# Sequence variants of a minibinder against the MPN domain of Glov_0523

A binder at this site must cover exposed hydrophobic side chains while accommodating the charged groups and backbone atoms beside them. The site is a largely helical surface on the MPN domain of the UPF0758 protein Glov_0523 from Trichlorobacter lovleyi, and the binder has 69 residues and four helices.

Target sequence: RFTSPAQVFDFFHHELRDNRKELFLTLLLDGKNRITRKVQVSEGSLNQSIVHPREVFAPAVRESAAAVIFIHNHPSGDPAPSREDHEITRRLNEAGEILGIKVLDHIIIGDGAYFSFVESGLL

Starting binder sequence: SRIERLARRIANNPRLQRYQEAHGIEGLERILYLMLEVPEADDPELYAEFTALRRRILEAARERARRAQ

Computed backbone of the complex, before any changes:
């Protein structure tokens, strides 16, 4: 069951910390806030043409997910969001609102640290 | 069916209704296409499911607009 950004960080930090490429993952959650599936959406550069709402929400729609959490890593180790990270987060949140699938957070994994859009007041 | 239940849930979402009011049914169709586009060659089954889902969402949205008039 999802309870906090720190929980997600602890779960995925080791897997993602040493990855030399940016990975974008979507966690699907059910109506009881349980993580039911992890979906890798992209590998490599995270520009808007690679992370499409359809790639994020197609599995969520297919699985009837109630909510999603986004995770990606910065190979640099610095979890601070880029301008592109802000824009994709805004676009994905808007799509989720239209589709009735709540975006619970977007968590960026660095080296020993994370950034949570919710904790930062940006979601 | 699962597709019909999901389409009705999405179509009845107040955020979708607000988007339709602001951008019209054509704007809604465009954004649904962009959000749910799947190339047929990549995944024919998902393409068919999402094509049906978009159609049913739009049918419900059009029906709602007619009843409001």

Each round mutates the running best binder, initially the starting design. All structures, and all gains, losses and neutral effects, are computed rather than measured.

## Round 1

M to Q at position 35 is predicted to impair binding. Binder M35, in helix 3, rests against target A95, I98 and L99, and its backbone hydrogen-bonds to that of target R54. The variant cannot be placed reliably, probably because a polar amide suits this hydrophobic patch poorly.

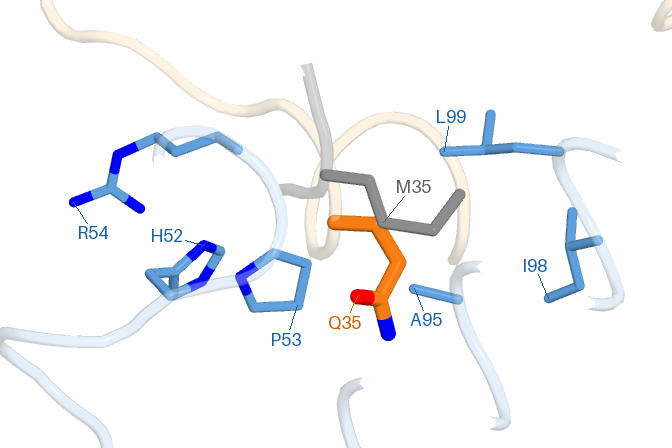
M to Q at position 35, with the old side chain gray, the new one orange and target residues, including R54, A95, I98 and L99, blue. Here and below, any dashes link polar atoms that lie close in one sampled model; the description keeps to bonds found in a majority of the models.

## Round 2

I to A at position 10 with L to M at position 53 comes out behind in the prediction. Binder I10 contacts target L99, whereas binder L53 only grazes target V61. The variant's placement is uncertain. Alanine may leave L99 less covered, but the mutations are not separated.

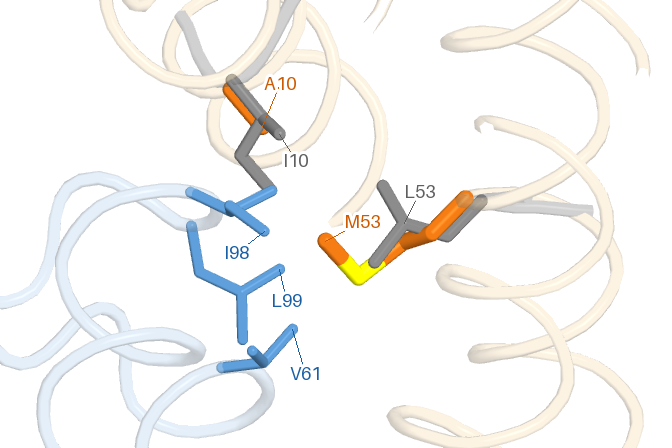
I to A at position 10 and L to M at position 53, overlaid on the earlier pose, near target V61, I98 and L99.

## Round 3

F to M at position 50 is predicted to improve binding and is carried forward. Both side chains meet target A58 and V61. Elsewhere, binder L36 gains contact with target F57 and L99, and binder R2 hydrogen-bonds to target S64. Flexible methionine may let the surfaces settle together better than a rigid ring does.

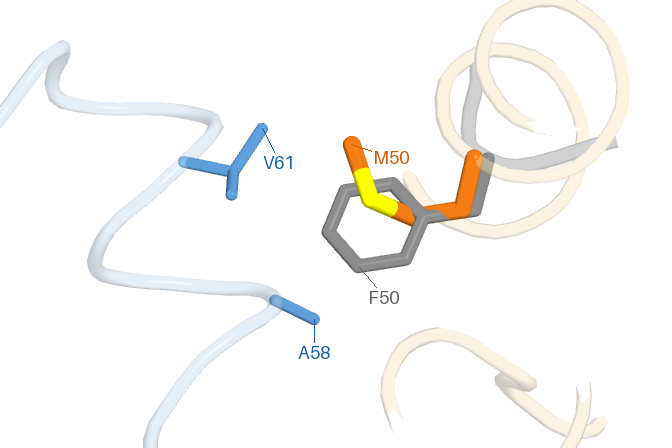
F to M at position 50, beside target A58 and V61.

## Round 4

E to S at position 37 comes out ahead in the prediction and joins the running best. This loop residue exchanges packing and a salt bridge with target R54 for a hydrogen bond from its backbone, while binder M35 loses contact with target P53. These changes do not clearly explain the gain.

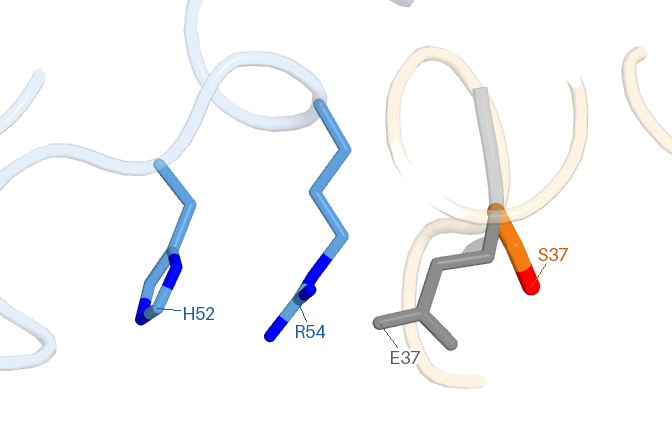
E to S at position 37, near target H52 and R54.

## Round 5

Together, Y to V at position 19 and E to Q at position 49 are predicted to impair binding. Valine still meets target I98, but binder Q49 scarcely reaches target R62, against which the glutamate lay. The smaller hydrophobic surface, the missing negative charge or both could be responsible.

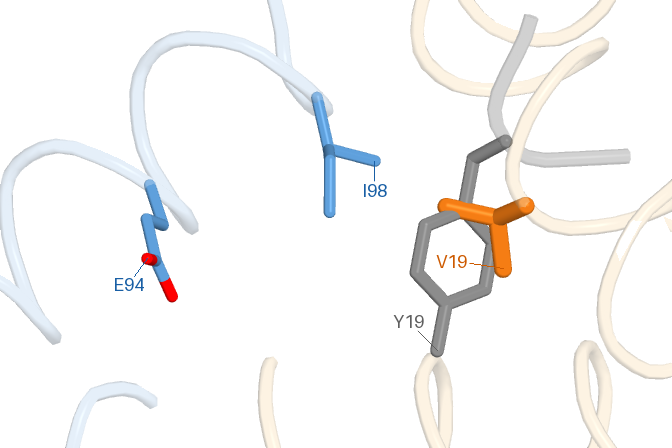
Y to V at position 19, near target E94 and I98.

## Round 6

Y to E at position 19 with M to W at position 50 comes out far behind in the prediction. The original residues cover target I98, A58 and V61, and the variant has no dependable binding geometry. Charge beside I98 and bulk beside A58 are both plausible costs.

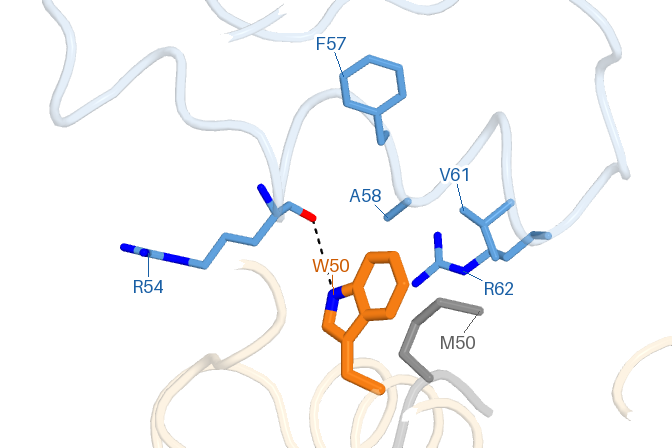
M to W at position 50, among target residues including A58, V61 and R62.

## Round 7

Combining L to E at position 16 with L to R at position 36 is predicted to impair binding severely. Binder L16 lies against target I98, and binder L36 against target F57 and L99. No reliable complex emerges after mutation, consistent with the cost of burying charges against nonpolar groups.

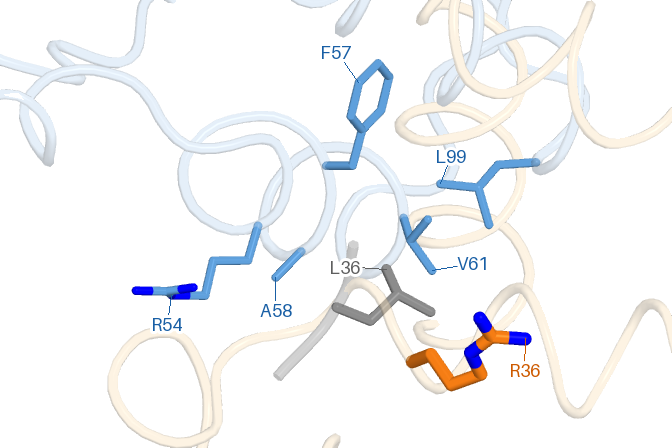
L to R at position 36, overlaid on the earlier pose, near target F57, V61 and L99.

## Round 8

L to E at position 6 with L to A at position 46 comes out ahead in the prediction, and both are kept. Binder position 6 moves from target V61 to S64, while position 46 releases target A58 but retains R62. Binder R9 gains hydrogen bonds to the backbone of target L99 and G100, and binder I10 reaches target V61.

These gains may outweigh the loss of backbone hydrogen bonds from binder M35 and S37 to target R54, and of contact between binder M50 and target V61. Neither mutation can be credited alone.

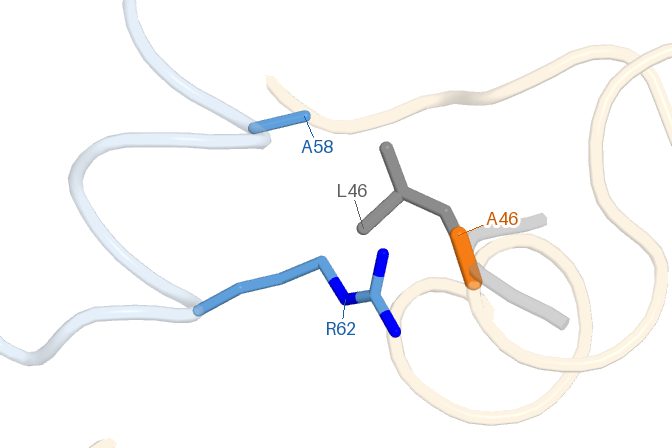
L to A at position 46, beside target A58 and R62.

## Round 9

A to Q at position 46 with M to W at position 50 is predicted to impair binding greatly. Glutamine only brushes target R62, while tryptophan adds target V61 to methionine's contacts. Binder R2 gains a hydrogen bond to the V61 backbone, but binder L36 leaves target F57 and binder D43 loses its salt bridge to R62. The large ring may displace its neighbors, although its effect is not isolated.

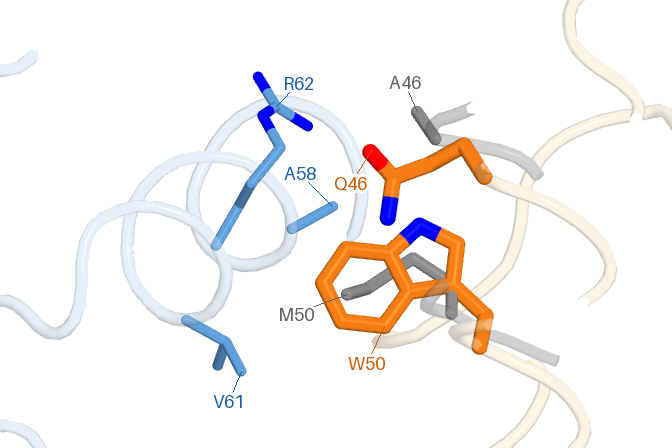
M to W at position 50 and A to Q at position 46, near target A58, V61 and R62.

## Round 10

With M to Q at position 50, the design comes out far behind in the prediction. Packing against target A58 and R62 dwindles to a marginal touch on A58. Contacts shift elsewhere too: binder I10 and L36 leave target V61, L36 also leaves target F57, and binder D42 nears the like-charged target E55. Since glutamine resembles methionine in size, polarity is the likely problem.

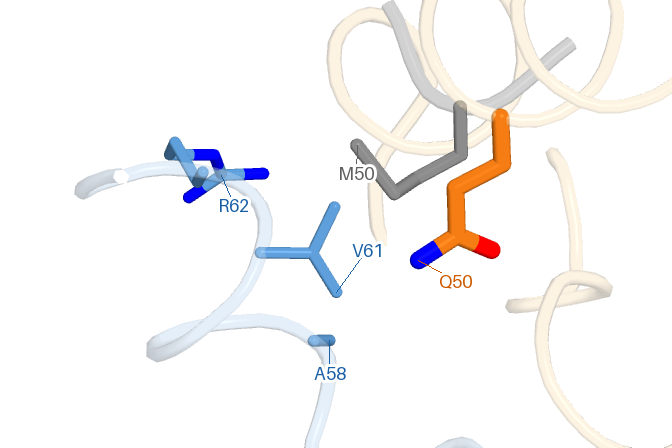
M to Q at position 50, beside target A58, V61 and R62.

## Round 11

L to E at position 34 leaves predicted binding about the same and is not retained. Faint contact with target P53 and R54 gives way to a hydrogen bond between the backbones of binder E34 and target R54. This may offset binder I10 and L36 parting from target V61 and F57, respectively.

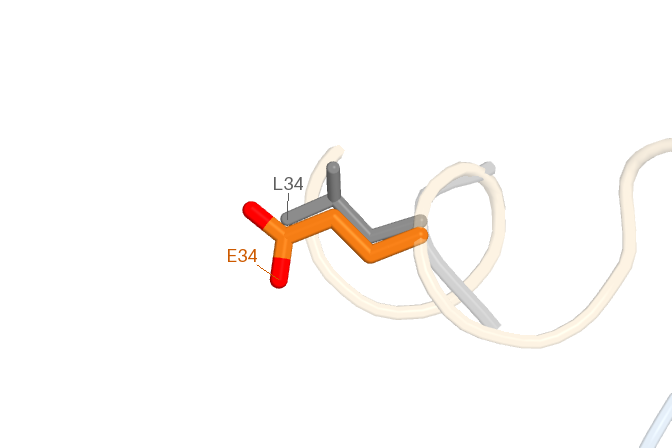
L to E at position 34, with no target residue close enough to be drawn.

## Round 12

R to G at position 15 comes out roughly level in the prediction, so the running best stands. Binder R15 lies along target E97 and forms a salt bridge with it, whereas glycine hardly reaches the target. The ion pair apparently contributes little overall.

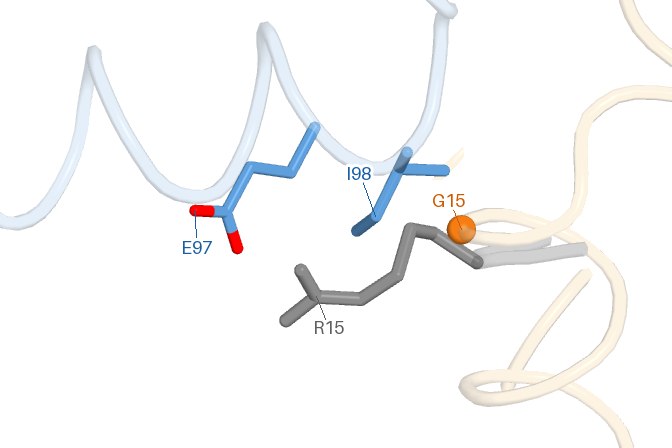
R to G at position 15, near target E97 and I98.

## Round 13

R to E at position 15 makes little difference to predicted binding and is not kept. Glutamate still contacts target E97, but like charges replace the salt bridge. Water may screen the interaction at this position.

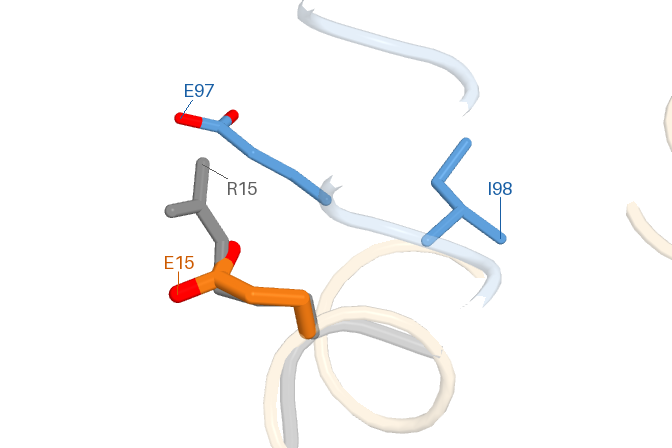
R to E at position 15, near target E97 and I98.

## Round 14

R to Y at position 15 with E to Q at position 49 comes out behind in the prediction. Tyrosine touches target E97 without an ion pair, the salt bridge from position 49 to target R62 becomes a hydrogen bond, and binder L36 leaves target F57. Given the tolerance at position 15, position 49 is the likelier cause.

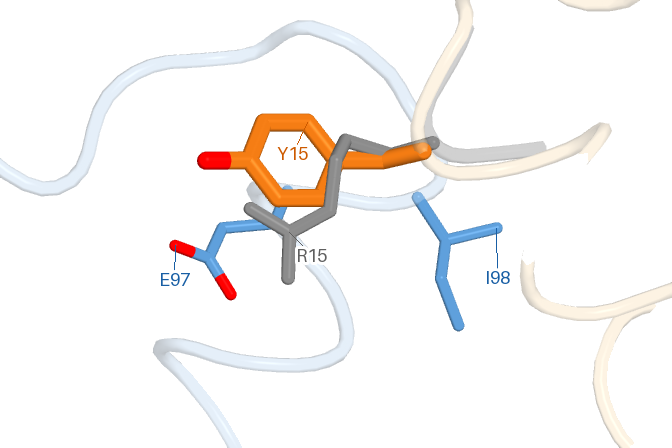
R to Y at position 15, near target E97 and I98.

## Round 15

E to W at position 45 and E to A at position 49 are jointly predicted to impair binding sharply. Binder E45 only skims target R62, while binder E49 forms a salt bridge with it. The variant cannot be positioned with confidence. Lost negative charge near the arginine, added bulk or both may be the reason.

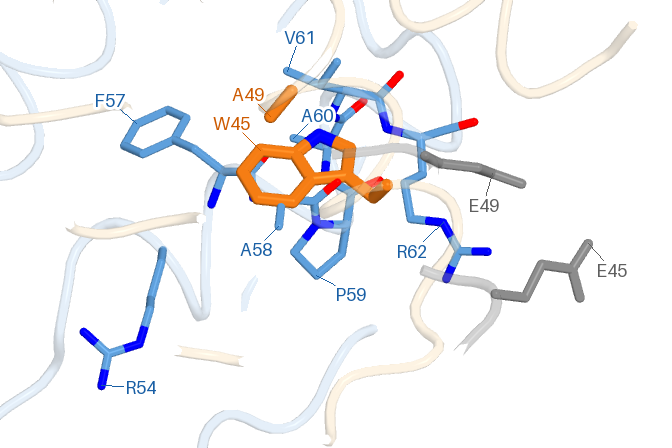
E to W at position 45 and E to A at position 49, overlaid on the earlier pose, near target A58, V61 and R62.

## Round 16

N to I at position 13 comes out far behind in the prediction. Binder N13, in a loop, hydrogen-bonds to the backbone of target E97 and I98. Isoleucine contacts target I98, L99 and G100, but its side chain cannot form such bonds. Neither this packing nor new contacts from binder R2 and R15 seem to compensate, and binder I10 also leaves target V61.

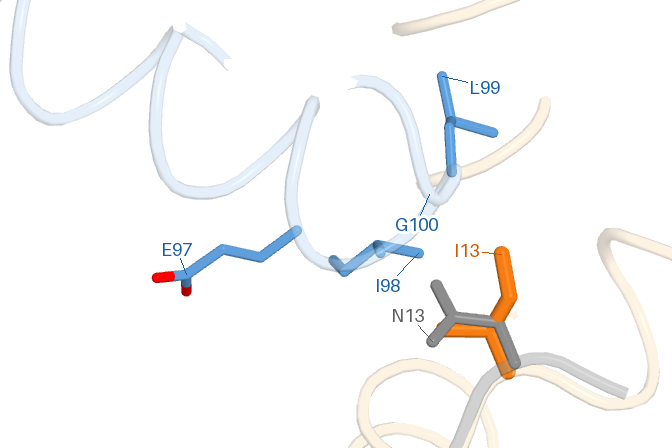
N to I at position 13, beside target E97, I98, L99 and G100.

## Round 17

R to K at position 15 is about neutral in the prediction, and arginine stays. Lysine preserves the positive charge, the packing and the salt bridge with target E97.

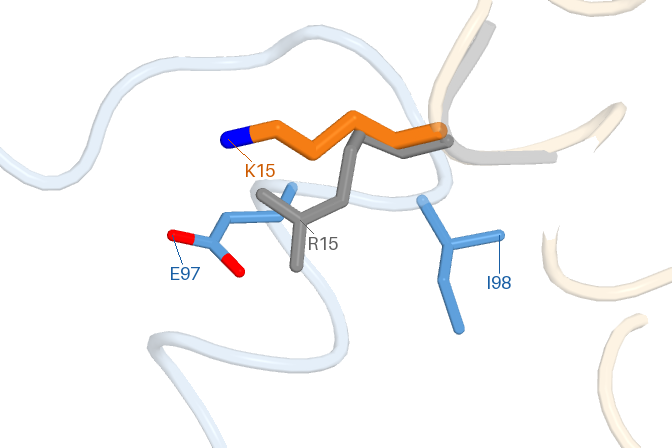
R to K at position 15, near target E97 and I98.

## The final design and what the predictions favor

The overall best is the round 8 design, which differs from the start by carrying E6, S37, A46 and M50. It comes out far ahead of the start in the prediction, with a confidently modelled interface.

Final binder sequence: SRIEREARRIANNPRLQRYQEAHGIEGLERILYLMLSVPEADDPEAYAEMTALRRRILEAARERARRAQ

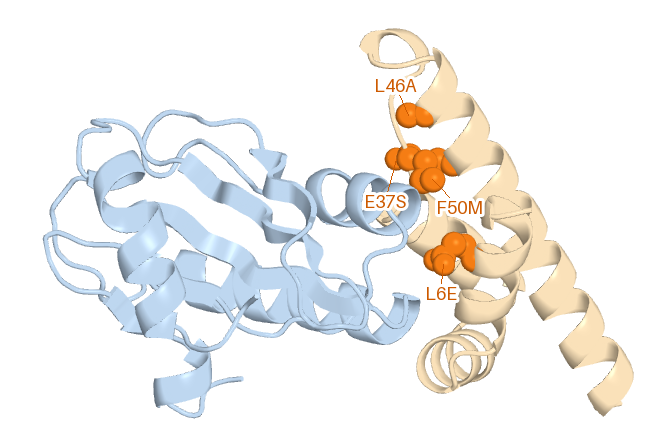
The final complex, with the target pale blue, the binder pale orange and side chains that differ from the start as orange spheres.

The predictions favor a hydrophobic center, with binder I10, L16, Y19, M35, L36 and M50 covering target F57, A58, V61, A95, I98 and L99. Single mutations support methionine at positions 35 and 50, whereas evidence for the others comes from paired changes.

Around this center, they favor hydrogen bonds to the target backbone from binder N13 and possibly R9, and probably an acidic residue at position 49 facing target R62. Serine is preferred to glutamate at binder position 37, and E6 and A46 are favored as a pair. Position 15 tolerates either charge or glycine, and position 34 accepts glutamate.

The predictions disfavor polar or charged replacements in the hydrophobic center, large aromatic rings at position 50, and trading the hydrogen bonds of binder N13 for nonpolar contact.